# Redesigning a minibinder for a bacterial MSMEG_0570 family protein

The target is a bacterial nitrogen starvation response protein of the MSMEG_0570 family.

Target sequence: MPEIRFQIQWPDGTQETCYSPSLVVKDYFEPGSTYELSDFMARSQTALTIASDRVKAKYGMPCSLALGQLQSLETRAQTYQDLADPKVQMIQFIPGG

Starting binder sequence: SLYVSAEEVIERVKNLLKENGVSEERAFELVMRTFRALFRRYPEIGEEMDSDIPDSEILVSREVLDFALERARELINQ

Predicted starting complex, target first:
């Protein structure tokens, strides 16, 4: 399946590039949009779980990179839970792997 | 025929790896790398396979199958 990366900005202004083994993540985020942290995490969980499930259905194993990306996002998100109104910006998609 | 299903391409790649003694975990990695290369060369096939269309219903040319098998053989030897 086609891979894609997506660049985000955390509430403290740090940026990271995230990975998905499926383009399905494009159905859950708009480039340039800003999301409440909880909404961003709900969308990320749904999209990356679908991406991992597609890899499993075709190739026989869950995608460790997709699930690892989700776990990394969850761990990082916990560091912002005490902020009043934390937001994450979806900056852009980066096509290809 | 001149065409094969995407499902057959996946199974033929998996069978090539198994016949060459590749462990199940390494085989999964090499399948992923094979299809990454295939989607870079044939992006429309990647878009079609990244959908709800069953792989048995996605038809590709035998050229695509040959590309996948050749790439898989190269990866075994790395």
């Amino acid at each position: 399946m086609p891979e894609i990366r997506f660049q985000i900005q955390w509430p403290d202004g740090t940026q990271e590039t995230c990975y998905s083994p499926s383009l399905v993540v494009k159905d859950y985020f708009e480039p340039g949009s800003t999301y409440e942290l909880s909404d961003f995490m709900a969308r990320s969980q749904t999209a990356l779980t679908i991406a991992s499930d597609r890899v499993k259905a075709k190739y026989g194993m869950p995608c460790s990179l997709a699930l690892g990306q989700l776990q990394s996002l969850e761990t990082r998100a916990q560091t912002y839970q005490d902020l009043a109104d934390p937001k994450v910006q979806m900056i852009q998609f980066i096509p290809g792997g | 025929s001149l065409y094969v299903s995407a499902e057959e391409v996946i199974e033929r790649v998996k069978n090539l790896l198994k016949e060459n003694g590749v462990s199940e975990e390494r085989a999964f990695e090499l399948v992923m790398r094979t299809f990454r290369a295939l989607f870079r060369r044939y992006p429309e096939i990647g878009e079609e396979m990244d959908s709800d269309i069953p792989d048995s219903e996605i038809l590709v040319s035998r050229e695509v199958l040959d590309f996948a098998l050749e790439r898989a053989r190269e990866l075994i030897n790395q």

Every structure and outcome here is a computed prediction, plausible but unverified by measurement.

## 1. F28H+R36P

In the binder's second helix, F28 rests against target V55, Y59 and M61, while R36 forms a salt bridge with target E3. Is F28H+R36P a weaker or stronger partner?

Weaker, the prediction says, so the starting design remains the parent sequence. The binder has no reliable placement. Proline may disrupt the helix and histidine may suit the hydrophobic patch poorly, but this step cannot separate the two.

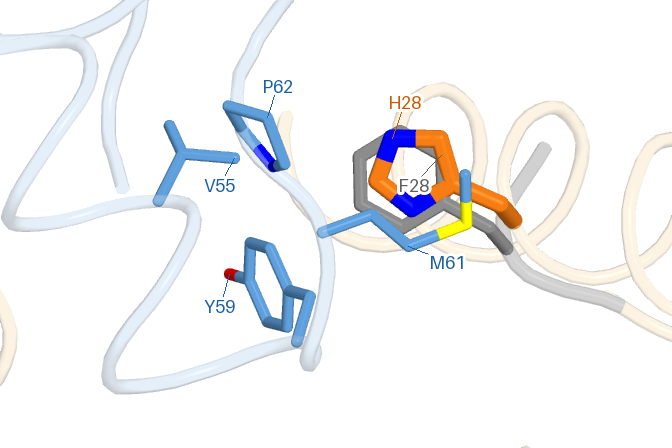
F28H beside target V55, Y59 and M61, with the old side chain gray, the new one orange and target residues blue. In every panel, a dashed line is a polar contact in that particular model; some don't hold up in repeat predictions, and the text doesn't count them.

## 2. M49F

Binder M49, in the third helix, touches target K58 and makes a backbone hydrogen bond to it. Which tag fits M49F: better, worse or tie?

A predicted tie, so methionine stays. F49 keeps only the hydrogen bond. Binder I10 gains contact with target K58 while binder K14 loses target Y59, changes that may roughly cancel.

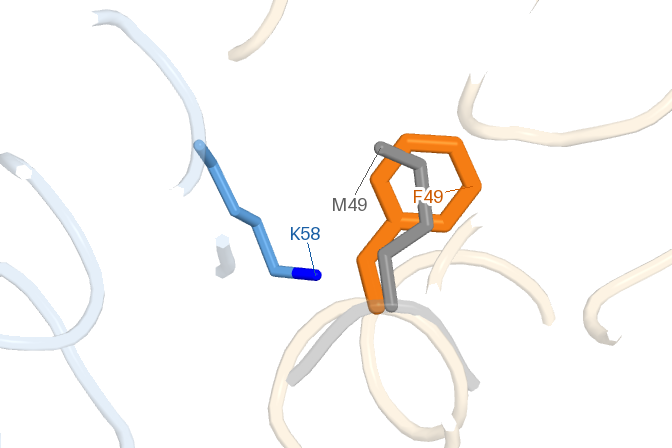
M49F beside target K58.

## 3. K14V

Binder K14, in the first helix, lies against target Y59. What verdict describes the effect of K14V on binding?

Decline, as computed, and the mutation is dropped. No dependable complex emerges to explain why, though valine's branched side chain is generally less comfortable in a helix than lysine's.

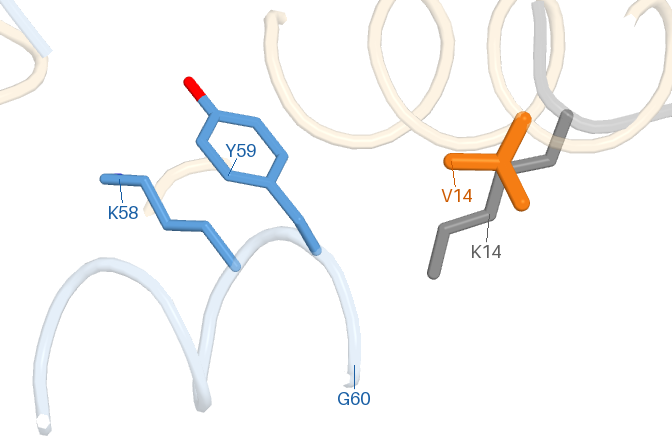
K14V near target K58, Y59 and G60.

## 4. F39I

Binder F39, in the second helix, covers target M1 and P2. Would you call F39I a gain or a loss for binding?

A predicted loss, so F39 stays. The binding arrangement becomes uncertain. Isoleucine is also hydrophobic, but may lack the reach and broad face needed to cover the start of the target chain.

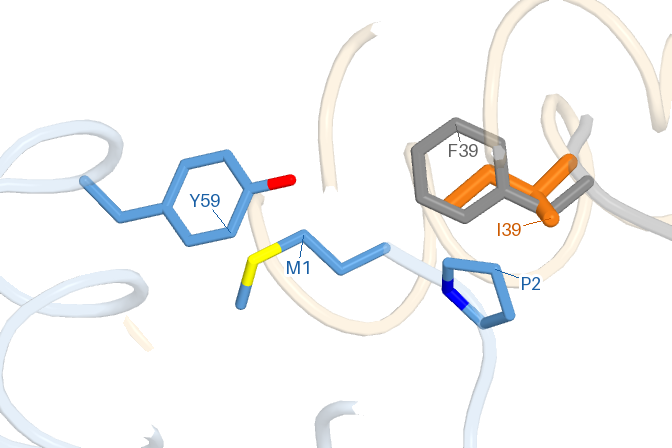
F39I with target M1, P2 and Y59.

## 5. R36N

Binder R36 touches target E3 and pairs with its charge. Does R36N make a weaker or stronger partner?

Stronger, by prediction, and it becomes the parent sequence. N36 hydrogen bonds to both the backbone and side chain of target E3, while binder R40 takes up the salt bridge. The short amide probably fits closely here while letting a neighbour supply the charge.

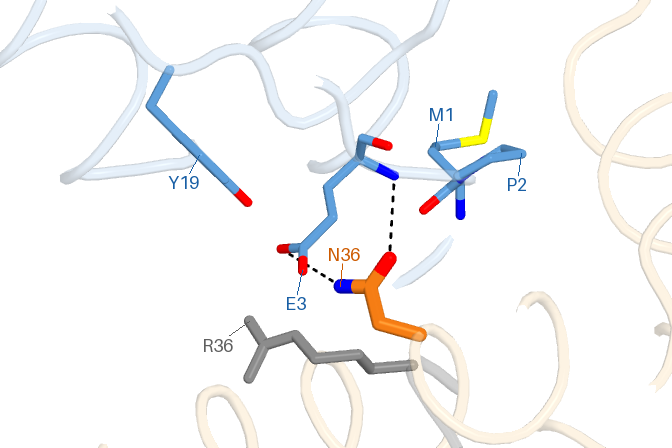
R36N among target M1, P2, E3 and Y19.

## 6. F35Y

Binder F35, in the second helix, meets target Y59. Is F35Y better, worse or a tie?

Worse in the model, and it is set aside. Y35 still touches target Y59, but binder I10 loses that contact and binder R40 loses its bridge to target E3. Accommodating the added hydroxyl may shift the binder.

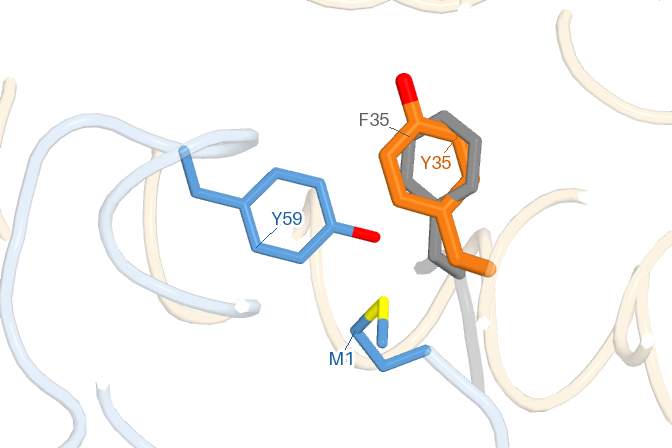
F35Y with target M1 and Y59.

## 7. F35E

F35E replaces the same binder ring, next to target Y59, with an acid. What happens to binding?

Decline is predicted, and a large one, so F35 remains. The binder finds no convincing position. With both tyrosine and glutamate faring worse, this site seems to prefer a wholly nonpolar side chain.

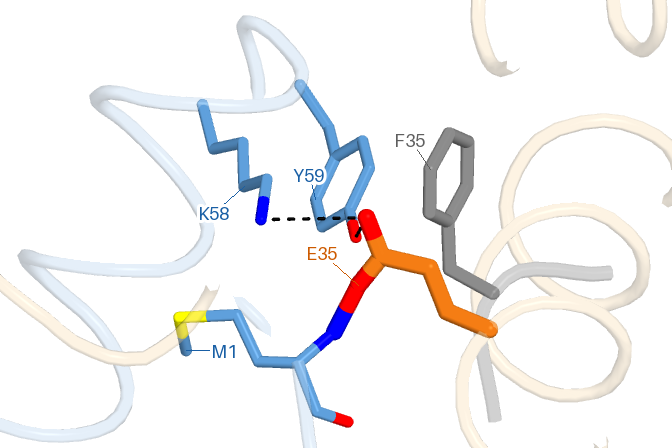
F35E near target M1, K58 and Y59.

## 8. M32F+R40S

In the binder's second helix, M32 touches target V55 and Y59, and R40 bridges to target E3. Is M32F+R40S a gain or a loss?

Seemingly neither; the prediction is a wash and the parent sequence stands. F32 adds contact with target P21, while S40 has no lasting partner. Binder I10 and K14 lose target Y59, and binder N36 loses its bond to the target E3 backbone. Gains may offset losses, but neither mutation is tested alone.

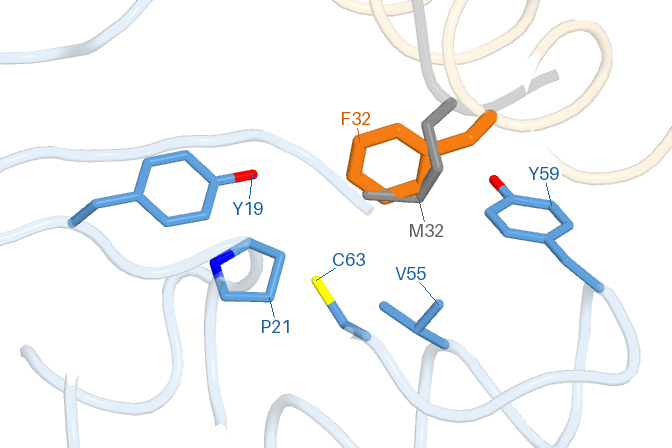
M32F among target Y19, P21, V55, Y59 and C63.

## 9. D50L

Binder D50 sits in a loop and touches target M1 and P2. It also hydrogen bonds to target S22 and the L23 backbone, and forms a salt bridge with target R54. Is D50L a weaker or stronger partner?

Far weaker, as modelled, and it is discarded. No trustworthy arrangement remains. Leucine is similar in size but can make none of those polar interactions, which probably anchor the loop.

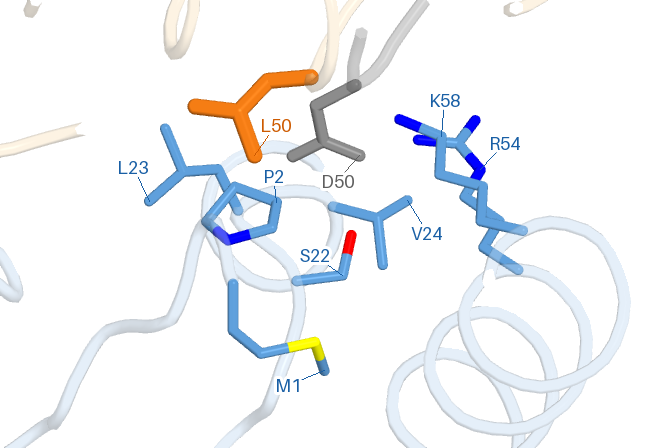
D50L among target M1, P2, S22, L23 and R54.

## 10. R62K

Binder R62, in the fourth helix, has no consistent contact with the target. How would you tag R62K: better, worse or tie?

A computed tie, leaving R62 in place. K62 does not engage the target either, so this exchange of positive side chains presumably leaves the interface alone.

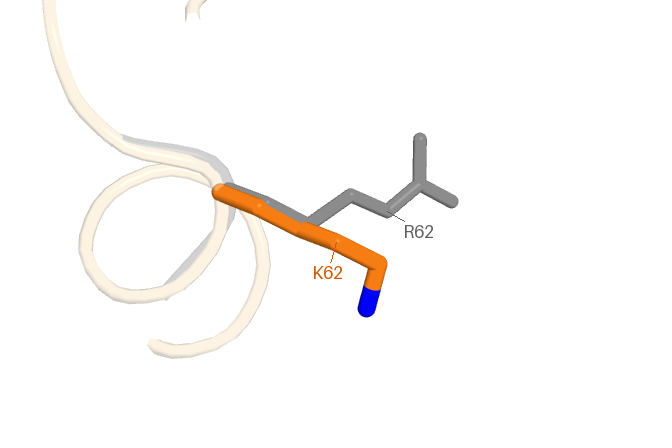
R62K, with no target residue near enough to show.

## 11. M49D

Binder M49 lies against target K58 and bonds to it through the backbone. Which word sums up M49D for binding?

Decline, the model suggests, so the parent sequence holds. An acid near lysine sounds attractive, yet the complex becomes uncertain. Aspartate may remove useful nonpolar bulk or put too much negative charge beside binder D50.

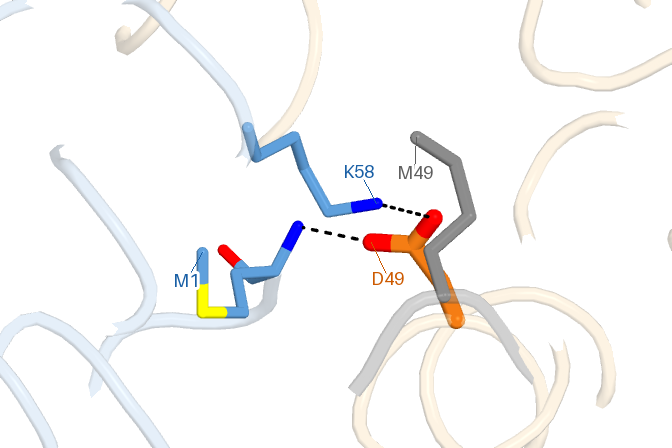
M49D with target M1 and K58.

## 12. R40H+D50Q

Binder R40 pairs with target E3, while binder D50 bonds to target S22, L23 and R54. In your view, is R40H+D50Q a gain or a loss?

A large predicted loss, and neither mutation is kept. The binder cannot be placed reliably. Given D50L, losing the aspartate is a reasonable suspect, although R40H may contribute.

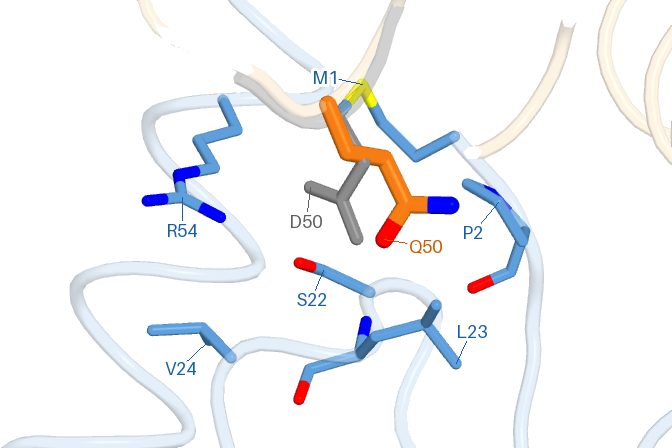
D50Q, overlaid on the earlier design's pose, near target S22, L23 and R54.

## 13. K14D

Binder K14 leans on target Y59, and K14D reverses its charge. Is the variant a weaker or stronger partner?

Apparently neither in the prediction, so K14 stays. D14 makes no persistent target contact, suggesting that lysine's contact is dispensable. Aspartate is also a poor helix former, so helix preference alone cannot explain the K14V result. Valine's shape or the different parent sequence may matter.

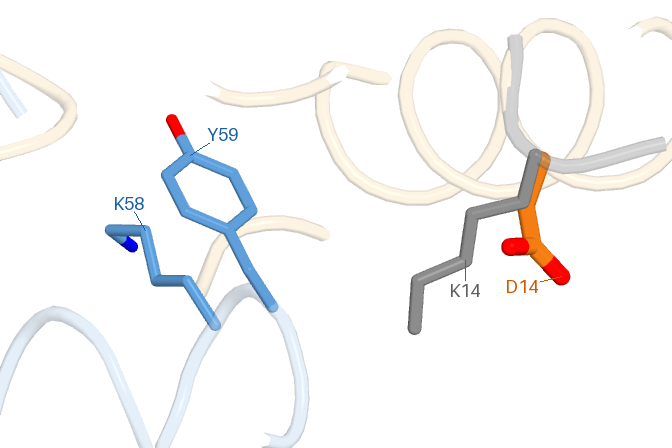
K14D near target K58 and Y59.

## 14. M49F

Binder M49 still touches target K58 and makes its backbone bond there, now in a parent sequence carrying N36. Is M49F better, worse or a tie here?

Better, as computed, and F49 is carried forward. It keeps the backbone bond and adds no contact, so the contacts do not explain the gain. Only R36N distinguishes this step from step 2, suggesting that a mutation's value can depend on the rest of the sequence.

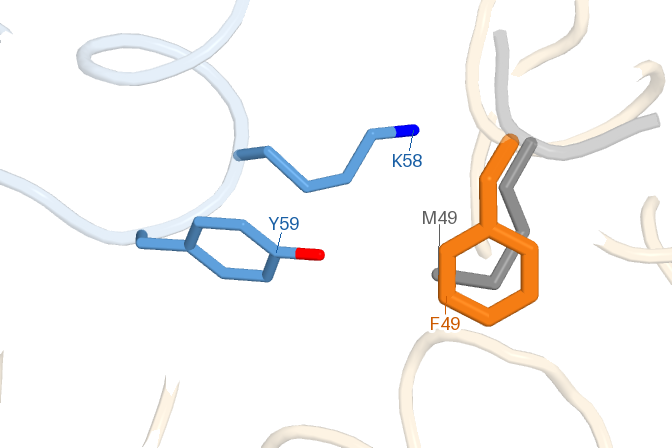
M49F beside target K58 and Y59.

## 15. N36E

Binder N36 hydrogen bonds to the backbone and side chain of target E3. What is the binding consequence of N36E?

Decline, predicted to be steep, so N36 is retained. E36 still touches target E3, but loses both hydrogen bonds and brings two negative charges together. That probably outweighs a salt bridge gained between binder D52 and target R54.

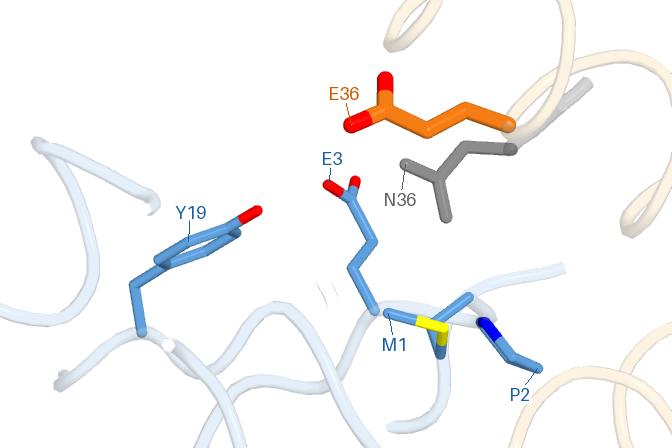
N36E among target M1, P2, E3 and Y19.

## 16. V31I+D55L

Binder V31, in the second helix, touches target Y59. Binder D55, in a loop, lies against target K58 and forms a salt bridge with it. Would you judge V31I+D55L a gain or a loss?

A modelled gain, and both mutations join the parent sequence. I31 still meets target Y59, and L55 lies along target K58 without the bridge. Binder F49 now reaches target Y59, and binder S51 and I53 gain backbone hydrogen bonds to target K58. Meanwhile, binder F28 loses target Y59, and binder N36 loses its bond to the target E3 side chain. A closer fit of the loop may explain the gain, but neither mutation can be credited alone.

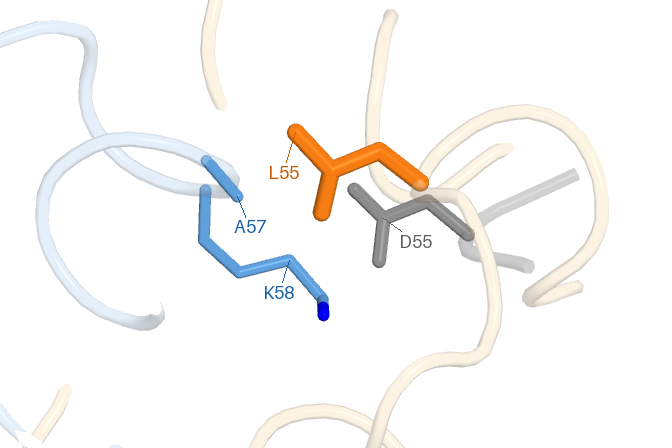
D55L beside target A57 and K58.

## 17. I53E

Binder I53, in the loop, makes a backbone hydrogen bond to target K58. Does I53E give a weaker or stronger partner?

Neither, the prediction suggests, and I53 stays. E53 keeps the bond, probably because a backbone interaction asks little of the side chain.

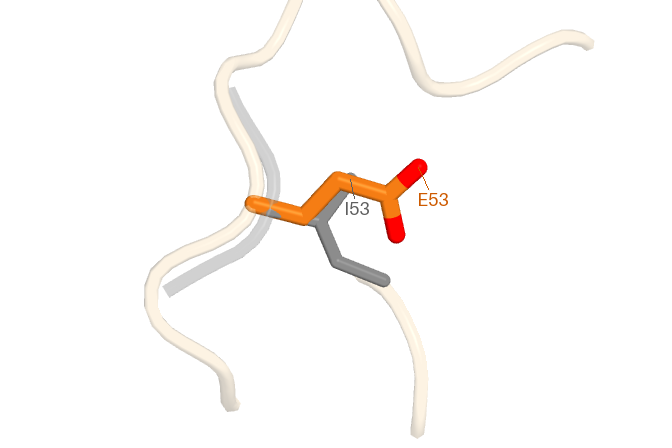
I53E, with no target residue close enough to appear.

## 18. G46I

Binder G46, in the third helix, only grazes target P2. Better, worse or tie for G46I?

Far worse, by prediction, so glycine remains. The model offers no dependable complex. What looks like room for a side chain may be too tight for isoleucine, or the binder may need glycine's backbone freedom.

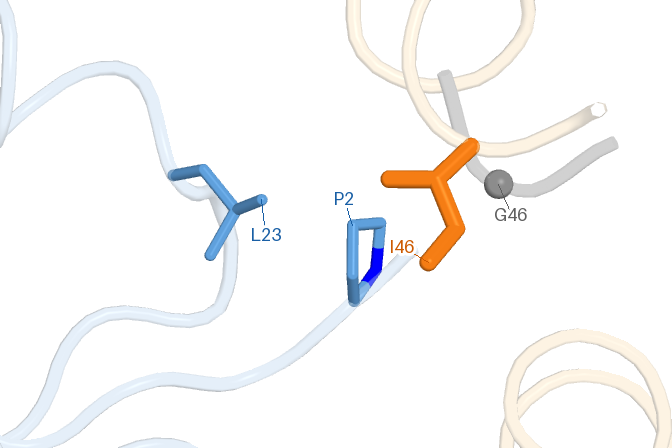
G46I near target P2 and L23.

## 19. D50N

Binder D50 touches target M1 and P2 and bonds to target S22, L23 and R54. D50N keeps its shape but removes its charge. What verdict describes the effect on binding?

Decline, and a severe one as computed, so D50 stays. Again the binder has no reliable placement. Since even this close substitute fares badly, the carboxylate itself seems necessary, probably to accept hydrogen bonds while pairing with target R54.

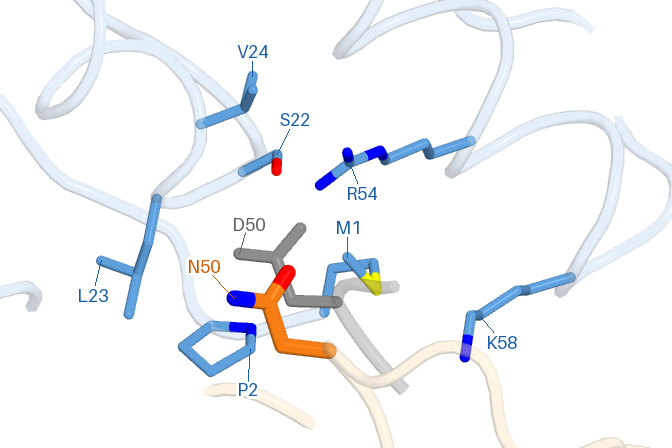
D50N among target M1, P2, S22, L23 and R54.

## The resulting design and what the target wants

The best design comes from step 16 and carries V31I+R36N+M49F+D55L. It is predicted to be far better than the start, with a confidently modelled interface.

Final binder sequence: SLYVSAEEVIERVKNLLKENGVSEERAFELIMRTFNALFRRYPEIGEEFDSDIPLSEILVSREVLDFALERARELINQ

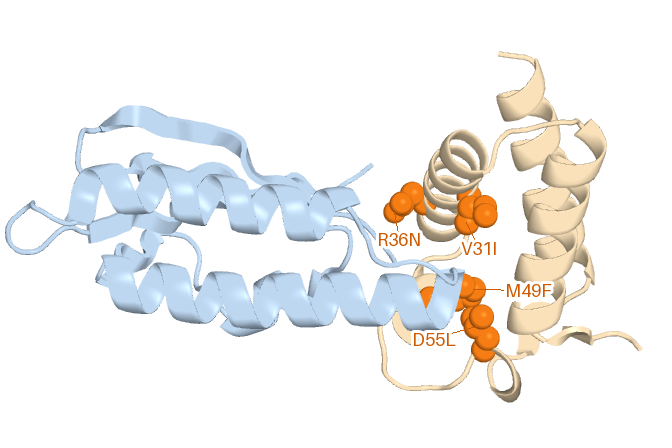
The whole final complex, with the target pale blue, the binder pale orange and side chains that differ from the start as orange spheres.

The predictions favor a hydrophobic surround for target Y59, supplied by binder I10, I31, M32, F35 and F49, with binder F28 covering target V55, M61 and C63. Adding polarity at binder position 35 or an acid at 49 is disfavored. Over target M1 and P2, they prefer the ring of binder F39 to isoleucine, and nearby binder position 46 does much better as glycine than as isoleucine.

At the polar sites, the predictions favor aspartate at binder position 50, facing target S22, L23 and R54; every variant that replaces it fares far worse. Opposite target E3, they favor a short, neutral amide at binder position 36 and strongly disfavor glutamate. Around target K58, the favored design uses backbone hydrogen bonds from binder F49, S51 and I53 and nonpolar contact from binder L55, so this charged target residue does not appear to need a charged partner.